The target was small, acid-soluble spore protein I: MPITMDLRQAIVHKVHGKSEADLTDMIIGSVDGPEAALPGLGVILEIAWKHMSPNQQQDFVHLAHEQIDKIKPVPLT

The starting antibody Fv, numbered sequentially along its heavy (H:) and light (L:) chains, was: VH: QVQLVQSGAEVKKPGASVKVSCKAFGYTFTDYAIHWVRQAPGQGLEWVGWIIAKFGYTKYAQKFQGRVTMTRDTSISTAYMELSRLRSDDTAVYYCARSRPGFLNQPLDVWGQGTMVTVSS VL: DIQMTQSPSSVSASVGDRVTIACRASQDISDGLNWYQQRPGKAPQLLIYAASSLQSGVPSRFSGSGSGTDFTLTINSLQPEDFATYYCQQDFSTPWTFGGGTKLEIK

Co-folded model of the target and the binder:
Amino acid sequence: MPITMDLRQAIVHKVHGKSEADLTDMIIGSVDGPEAALPGLGVILEIAWKHMSPNQQQDFVHLAHEQIDKIKPVPLT
Amino acid sequence: QVQLVQSGAEVKKPGASVKVSCKAFGYTFTDYAIHWVRQAPGQGLEWVGWIIAKFGYTKYAQKFQGRVTMTRDTSISTAYMELSRLRSDDTAVYYCARSRPGFLNQPLDVWGQGTMVTVSS
Amino acid sequence: DIQMTQSPSSVSASVGDRVTIACRASQDISDGLNWYQQRPGKAPQLLIYAASSLQSGVPSRFSGSGSGTDFTLTINSLQPEDFATYYCQQDFSTPWTFGGGTKLEIK
Repeated sequence: MPITMDLRQAIVHKVHGKSEADLTDMIIGSVDGPEAALPGLGVILEIAWKHMSPNQQQDFVHLAHEQIDKIKPVPLT
Repeated sequence: QVQLVQSGAEVKKPGASVKVSCKAFGYTFTDYAIHWVRQAPGQGLEWVGWIIAKFGYTKYAQKFQGRVTMTRDTSISTAYMELSRLRSDDTAVYYCARSRPGFLNQPLDVWGQGTMVTVSS
Repeated sequence: DIQMTQSPSSVSASVGDRVTIACRASQDISDGLNWYQQRPGKAPQLLIYAASSLQSGVPSRFSGSGSGTDFTLTINSLQPEDFATYYCQQDFSTPWTFGGGTKLEIK
């Protein structure tokens, strides 16, 4: 098997064993960062989402929905 | 060409403060973190802390908490490190270096030339 | 804090030799290990990141291996310009920490 099997596993490898403080630093450094950082944010969300209650999931989606409409899309080229 | 250019050498007395600048060229300053690493004469490398250029978020090694302040001015692509209440064991070359922040690999891939700070009576 | 123990502290070798430098972390750091070269009077320069990835522009005689706690930098066919001090550094957990360095003397 290749050392880097897939992107999800590459991110899991990067974050496994990190403290909450280290994870916070990684998230902060990834928000509004380079596009290559988006998979890390996605994997963290996926992991947390699976352990949220239905109410937590609903609150998360509601907040995201409210904020998405305030962001103006850049015109397509 | 990507480079980091630091301010010149400083000589200070104990109890004073020093502010070192690090100006970035050839890349998007706000995409990176700037780290500060020092090296006392004849000694190894010691991480002081970092600042995420986009947001100004900082993290300092515990031994420098309360004495170091890292800032940046994104309009001139410049990071700063200020170290206060200097003592003789703060004598070192202070380097700035950049890394990608977040979930990316975070090697220090570009270093400034270093700034000698000498603290003596 | 993660302590990085580097060995040997110095090594003397001839041009053309193969040199290995070891670095041990006090806890599992996955592949969060970087190697730097520092020539006298100069800033450090990145050689290897993520334990084994060669930085762009670095000669292929340099290689890194290891994961977890035990890491190795190898220089194959030592050249005169490789006279320098080598540092390992972990970027797994803050504070970032460096090994004590290995001074490589040619001859």

All structures and binding effects were model predictions, and experiments might show otherwise.

The first mutant combined H:p.Pro101Ile + H:p.Gly102Pro + L:p.Thr94Ser. In CDR-H3, H:Pro101 had rested on target Gly29 and H:Gly102 had grazed target Met26, Gly29 and Ser30, while the backbone of L:Thr94 in CDR-L3 had hydrogen-bonded to target Asp22. The mutant came out behind the start in the prediction and was dropped. It could not be placed reliably on the target, so its contacts were unknown, although moving a proline and removing a flexible glycine may have distorted the loop.

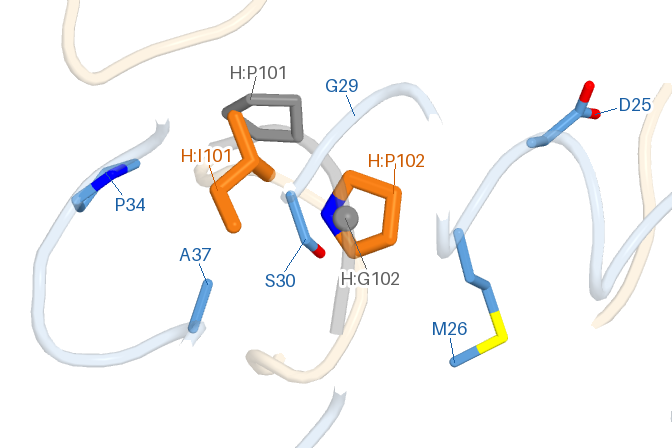
H:p.Pro101Ile + H:p.Gly102Pro are shown near target Met26, Gly29 and Ser30, with old side chains in gray, new ones in orange and target residues in blue. Here and below, any dashes link polar atoms that lie close in one sampled model; the text goes by what most predictions agree on, which may be fewer bonds.

Next came H:p.Ala33Tyr + H:p.Asn105Asp + L:p.Gly32Glu. H:Asn105 in CDR-H3 had hydrogen-bonded to target Lys14, whereas H:Ala33 in CDR-H1 and L:Gly32 in CDR-L1 had made no lasting contact. This mutant outperformed the start in silico and became the working design. H:Asp105 and L:Glu32 formed salt bridges with target Lys14 and Lys18, respectively, and H:Tyr33 lay against target Gly29 while bonding to the backbone of target Asp25. Both charge pairing and added packing plausibly helped, but their shares could not be separated.

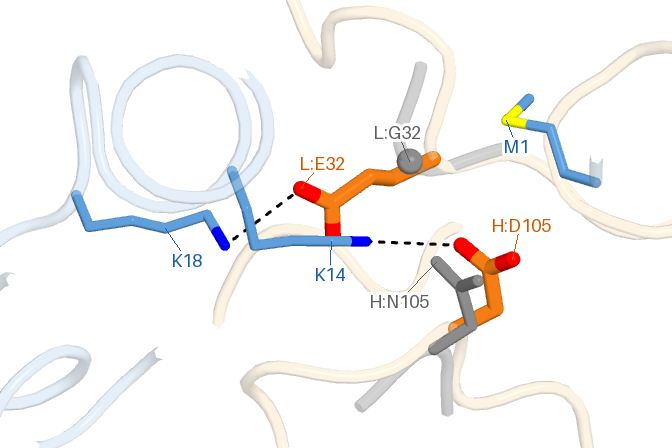
H:p.Asn105Asp + L:p.Gly32Glu are shown with target Lys14 and Lys18.

L:p.Tyr49Leu altered a framework residue that had no stable contact with the target. The prediction was essentially unchanged, and the mutation was not kept. The leucine did not engage the target either, consistent with a position outside the binding surface.

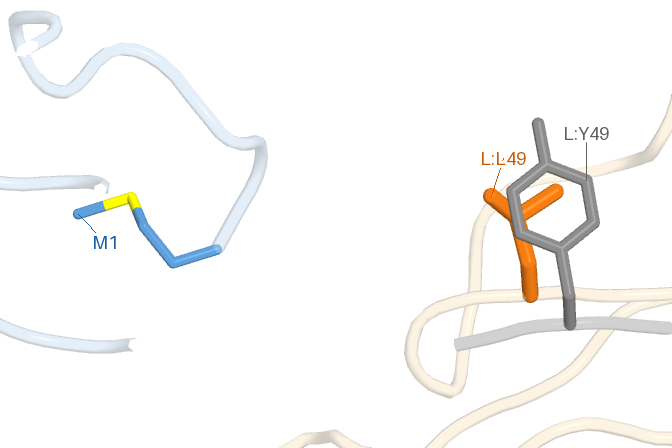
L:p.Tyr49Leu is shown with target Met1.

H:p.Phe55Asn + L:p.Ser53Asn replaced a CDR-H2 ring that had leaned on target Val31 and Asp32, along with a CDR-L2 serine that had no steady partner. The pair came out ahead in the prediction, and both mutations entered the working design. H:Asn55 hydrogen-bonded to the backbone of target Ile28, although H:Lys54 lost its bond to the backbone of target Asp32. Since L:Asn53 remained unengaged, the new backbone bond was the likelier cause, but neither mutation was tested alone.

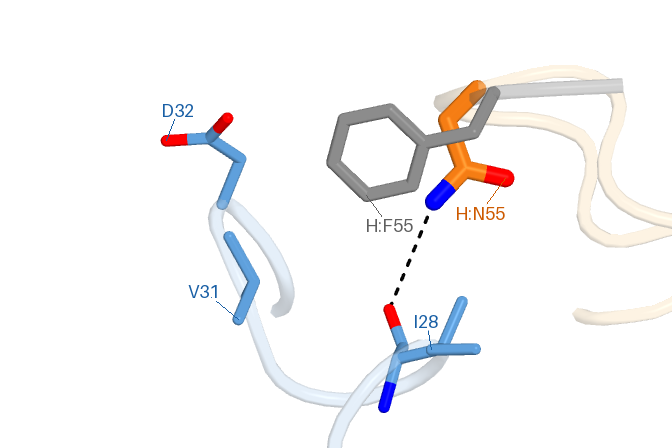
H:p.Phe55Asn is shown beside target Ile28, Val31 and Asp32.

The following mutant carried H:p.Tyr57Asn + H:p.Lys59Arg + L:p.Glu32Tyr. In CDR-H2, H:Tyr57 had covered target Ile28 and hydrogen-bonded to target Asp25, the salt-bridge partner of H:Lys59. L:Glu32 had paired with target Lys14 and Lys18. The combination underperformed by a wide margin in silico and was set aside. H:Arg59 preserved its salt bridge, but H:Asn57 kept only the contact with target Ile28. L:Tyr32 lay along both target lysines and bonded to the backbone of target Lys14 without offering a countercharge. The lost bond to target Asp25 and the lost charge pairing may have acted together.

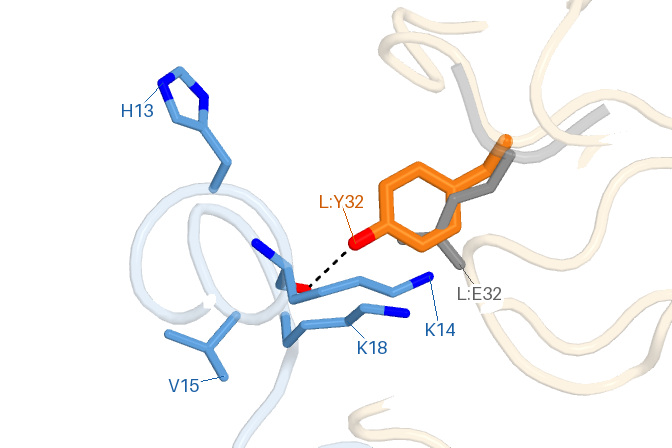
L:p.Glu32Tyr is shown among target His13, Lys14, Val15 and Lys18.

H:p.Lys54Ala + H:p.Phe103Met + L:p.Phe92Ser spanned CDR-H2, CDR-H3 and CDR-L3. H:Lys54 had touched target Asp32, and L:Phe92 had covered target Gly17 and Lys18. H:Phe103 had occupied a largely hydrophobic pocket formed by the helical target residues Val15, Met26, Ile27, Ser30, Gly40 and Ile44. The prediction put this mutant behind the working design. H:Met103 no longer reached target Val15 or Ser30, H:Ala54 only brushed target Asp32, and L:Ser92 offered just a backbone bond to target Lys18. Thinner packing at any of these sites could have accounted for the decline.

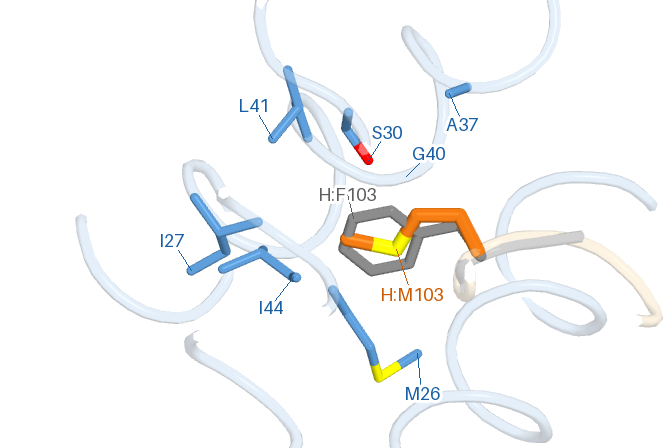
H:p.Phe103Met is shown with target Met26, Ile27, Ser30, Gly40 and Ile44.

H:p.Tyr33Lys + L:p.Glu32Met exchanged the ring on target Gly29 and the acid paired with target Lys14 and Lys18. In silico the mutant finished about level with the working design, which was retained. H:Lys33 found no stable partner, while L:Met32 lay against both target lysines. Elsewhere, H:Pro101 picked up target Gly29 and L:Asp31 bonded to target His13. These gains may have offset the losses, suggesting that neither replaced side chain was indispensable.

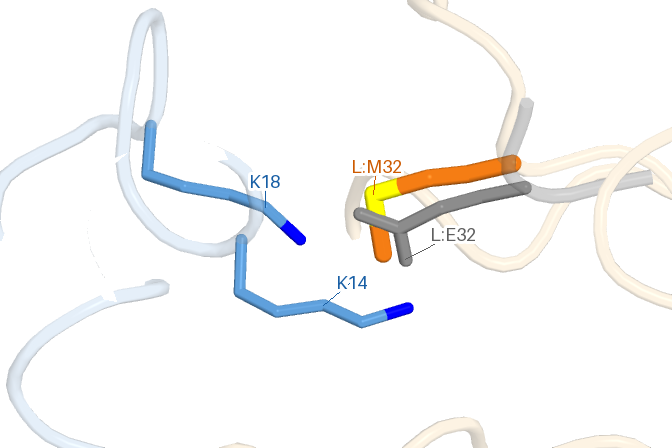
L:p.Glu32Met is shown next to target Lys14 and Lys18.

The single mutation H:p.Lys54His changed a CDR-H2 residue whose contact had been limited to target Asp32. It outperformed the working design in silico and was carried forward. The histidine fitted against target Gly29, Asp32 and Gly33 and hydrogen-bonded to the backbone of target Val31. A compact polar ring probably suited this junction of helix and loop, where glycines left the main chain accessible, better than a long, flexible lysine did.

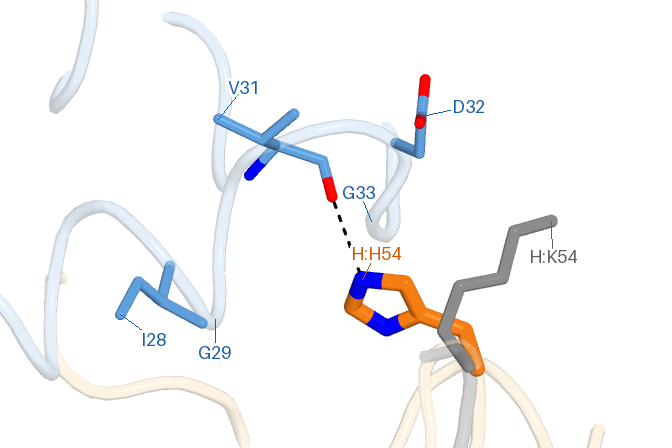
H:p.Lys54His is shown with target Gly29, Val31, Asp32 and Gly33.

H:p.Pro101Met replaced the CDR-H3 proline, which by then rested on target Pro34. The mutant came out behind in the prediction, so the proline stayed. Methionine reached both target Gly29 and Pro34, but H:Tyr33 lost target Gly29 and H:Phe103 lost target Ile27. The longer side chain seemed to gain contact at its neighbours' expense, and removing the proline may also have loosened the loop.

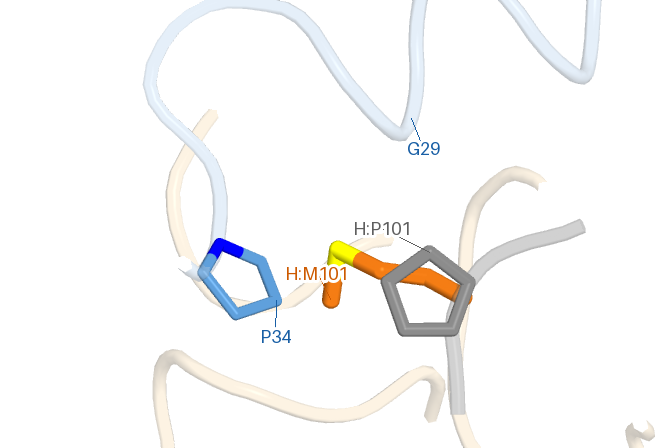
H:p.Pro101Met is shown near target Gly29 and Pro34.

L:p.Phe92Ile replaced the ring that had spanned target Gly17 and Lys18, at a position whose backbone also bonded to that lysine. This mutant underperformed in silico and was discarded. Isoleucine maintained the interactions with target Lys18 but missed target Gly17, and L:Thr94 lost its backbone bond to target Asp22. A branched side chain apparently covered this target loop less well than phenylalanine did.

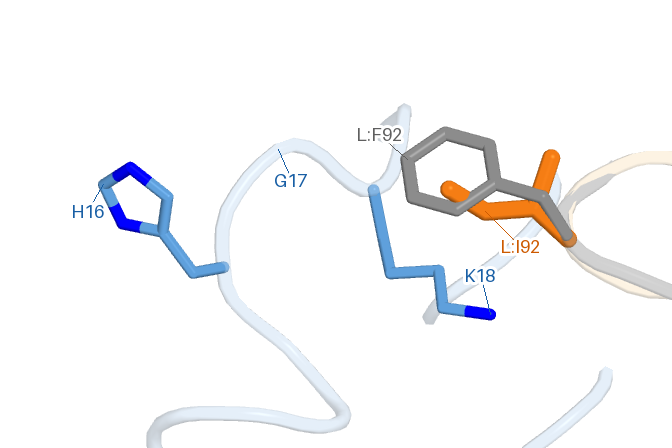
L:p.Phe92Ile is shown beside target His16, Gly17 and Lys18.

Charges were redistributed in H:p.Tyr57Glu + H:p.Asp105Ala + L:p.Glu32Met. H:Tyr57 had engaged target Asp25 and Ile28, while H:Asp105 and L:Glu32 had formed salt bridges with target Lys14 and Lys18. The mutant fell far behind in the prediction and was not adopted. The antibody sat in a different orientation, with H:Glu57 near the like-charged target Asp22, H:Ala105 against target Ala36 and L:Met32 against target Lys14. Because L:Met32 had been tolerated in another combination, suspicion fell on the heavy-chain mutations, or on removing the partners of both target lysines at once.

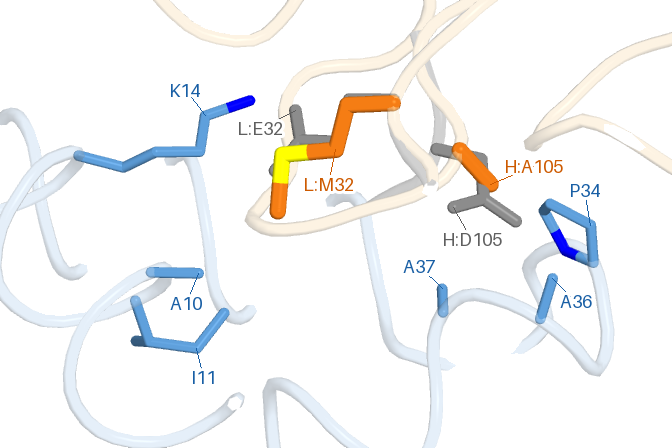
L:p.Glu32Met + H:p.Asp105Ala are shown near target Lys14 and Ala36, with the old binder laid onto the new pose.

L:p.Phe92Gln + L:p.Ser93Asn changed adjacent CDR-L3 residues, of which the first had covered target Gly17 and Lys18 and the second had hydrogen-bonded to target Asp22. In silico the pair underperformed heavily, leaving the working design unchanged. L:Asn93 still bonded to target Asp22. L:Gln92 stayed on target Lys18 but traded packing against target Gly17 for a bond to its backbone, and L:Glu32 lost its salt bridge to target Lys18. Polar contact appeared a poor substitute for the ring, although the contacts did not fully explain so large a drop.

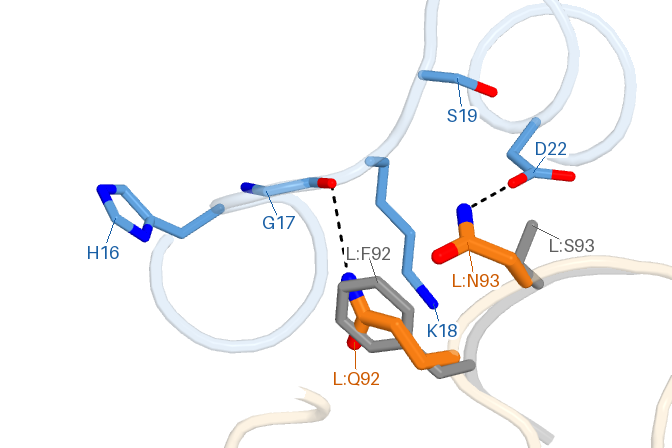
L:p.Phe92Gln + L:p.Ser93Asn are shown with target Gly17, Lys18 and Asp22.

H:p.Leu104Tyr changed a CDR-H3 leucine that had rested on target Ala36. The mutant underperformed in silico, and the leucine was kept. Tyrosine touched the same alanine, while neighbouring H:Phe103 lost target Ile27, so the extra bulk may have shifted the phenylalanine in its pocket.

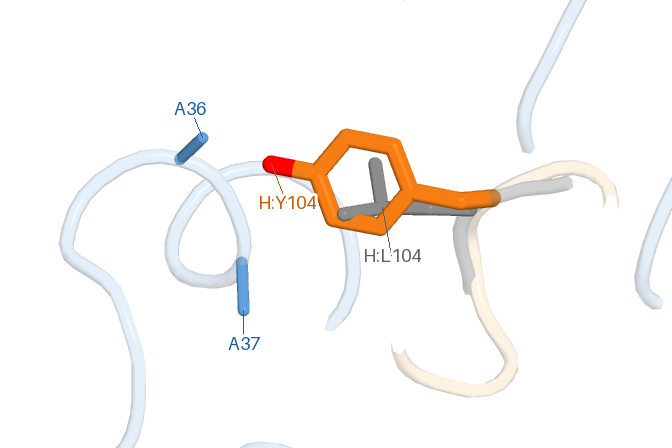
H:p.Leu104Tyr is shown beside target Ala36 and Ala37.

H:p.Phe103Glu + L:p.Ser93Asp introduced acids in place of the pocket phenylalanine, which now also reached target Ile11, and the serine bonded to target Asp22. The prediction placed this mutant far behind the working design, and it was rejected. No dependable bound structure emerged. Burial of a charge and repulsion from target Asp22 were therefore only chemical conjectures.

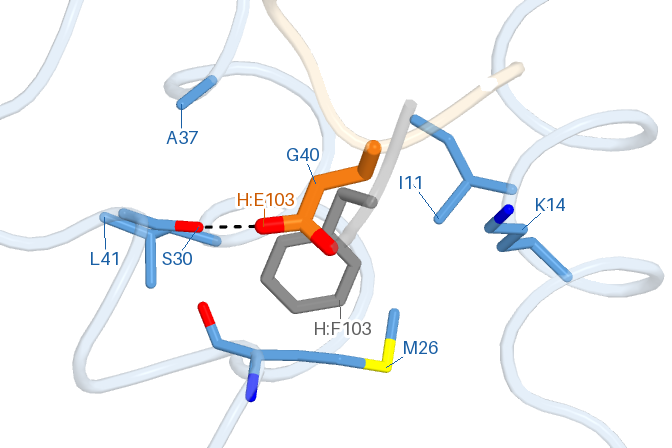
H:p.Phe103Glu from the paired mutant is shown with target Ile11, Lys14, Met26, Ser30 and Gly40.

H:p.Phe103Glu was then made alone, replacing the ring held by target Ile11, Val15, Met26, Ile27, Ser30, Gly40 and Ile44. It came out behind in the prediction and was not kept. The glutamate hydrogen-bonded to target Ser30 and touched target Gly40 but gave up the hydrophobic side chains, and H:Asp105 lost its salt bridge. The pocket seemed ill suited to a charge. The milder decline than in the paired mutant suggested that L:p.Ser93Asp had added its own penalty.

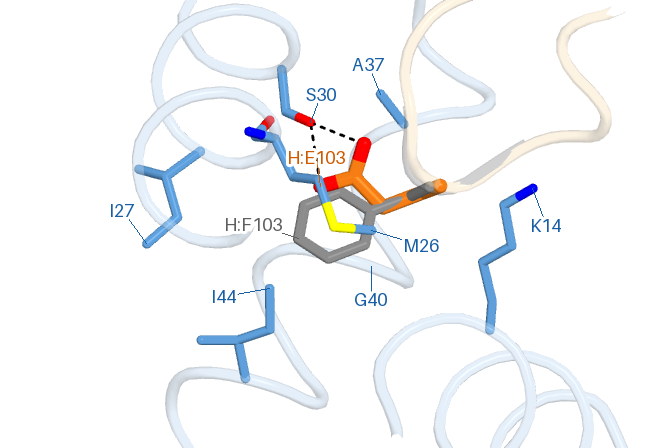
H:p.Phe103Glu is shown among target Met26, Ile27, Ser30, Gly40 and Ile44.

Another mutant joined H:p.Asp31Trp + H:p.Lys59His + H:p.Pro101Leu. H:Asp31 and H:Pro101 had both touched target Pro34, and H:Lys59 had formed a salt bridge with target Asp25. The working design outperformed this mutant in silico. H:Trp31 and H:Leu101 stayed on target Pro34, while H:His59 made only a hydrogen bond to target Asp25. As with methionine, H:Leu101 gained target Gly29 and H:Tyr33 lost it. Crowding there and the missing salt bridge were both plausible causes.

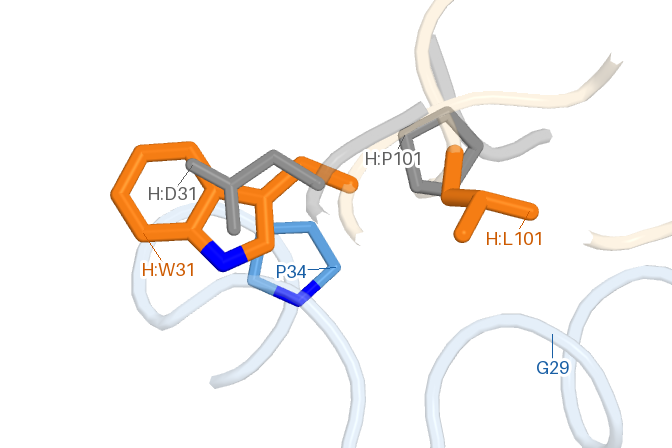
H:p.Pro101Leu + H:p.Asp31Trp are shown with target Gly29 and Pro34.

H:p.Asn55Asp + H:p.Lys59Ser + L:p.Phe92Tyr altered the partners of the target Ile28 backbone, of target Asp25, and of target Gly17 and Lys18, respectively. This mutant came out far behind in the prediction. H:Asp55 and H:Ser59 scarcely reached their former partners, and L:Tyr92 bonded to the backbone of target His16 but left target Gly17. Making CDR-H2 more negative opposite an acidic surface probably contributed, though no mutation was isolated.

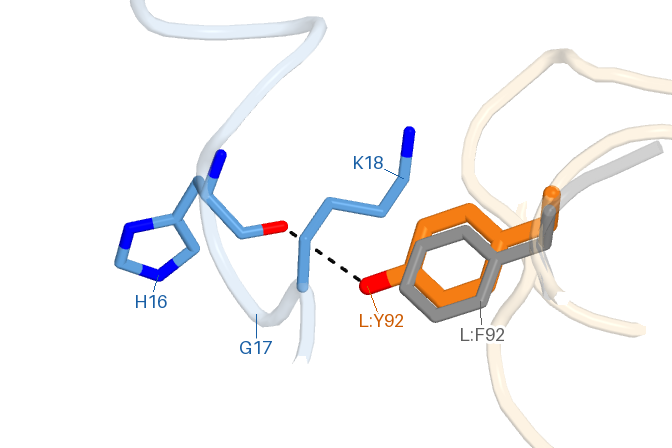
L:p.Phe92Tyr is shown next to target His16, Gly17 and Lys18.

The best design overall carried H:p.Ala33Tyr + H:p.Lys54His + H:p.Phe55Asn + H:p.Asn105Asp + L:p.Gly32Glu + L:p.Ser53Asn. It came out far ahead of the start in the prediction, with an interface modelled at moderate confidence.

Its sequence was: VH: QVQLVQSGAEVKKPGASVKVSCKAFGYTFTDYYIHWVRQAPGQGLEWVGWIIAHNGYTKYAQKFQGRVTMTRDTSISTAYMELSRLRSDDTAVYYCARSRPGFLDQPLDVWGQGTMVTVSS VL: DIQMTQSPSSVSASVGDRVTIACRASQDISDELNWYQQRPGKAPQLLIYAASNLQSGVPSRFSGSGSGTDFTLTINSLQPEDFATYYCQQDFSTPWTFGGGTKLEIK

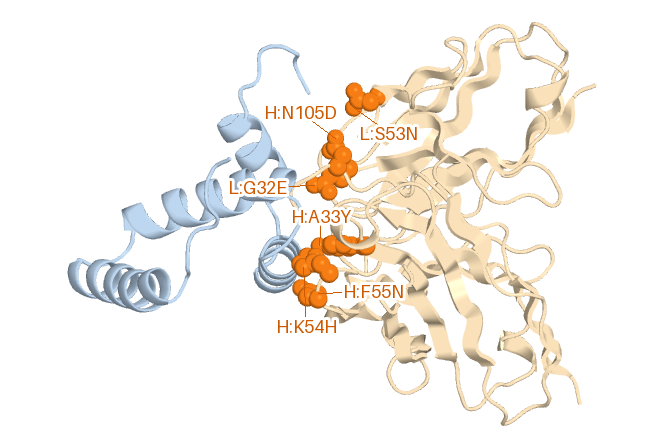
The whole final complex is shown with the target in pale blue, the binder in pale orange and the side chains that differ from the start as orange spheres.

Overall, the predictions favored phenylalanine at H:103 in the target's hydrophobic pocket, with H:Pro101 and H:Leu104 nearby, and another at L:92 across target Gly17 and Lys18. They favored compact polar side chains that reached the target backbone, most clearly H:His54 and probably H:Asn55. The preferred designs also matched the target's charges, with H:Asp105 and the more replaceable L:Glu32 facing target Lys14 and Lys18, and H:Tyr57, H:Lys59 and L:Ser93 facing target Asp25 and Asp22. The predictions argued against a charge in the pocket, larger residues at H:101 or H:104, substitutes for L:Phe92, and new acids opposite the target's aspartates.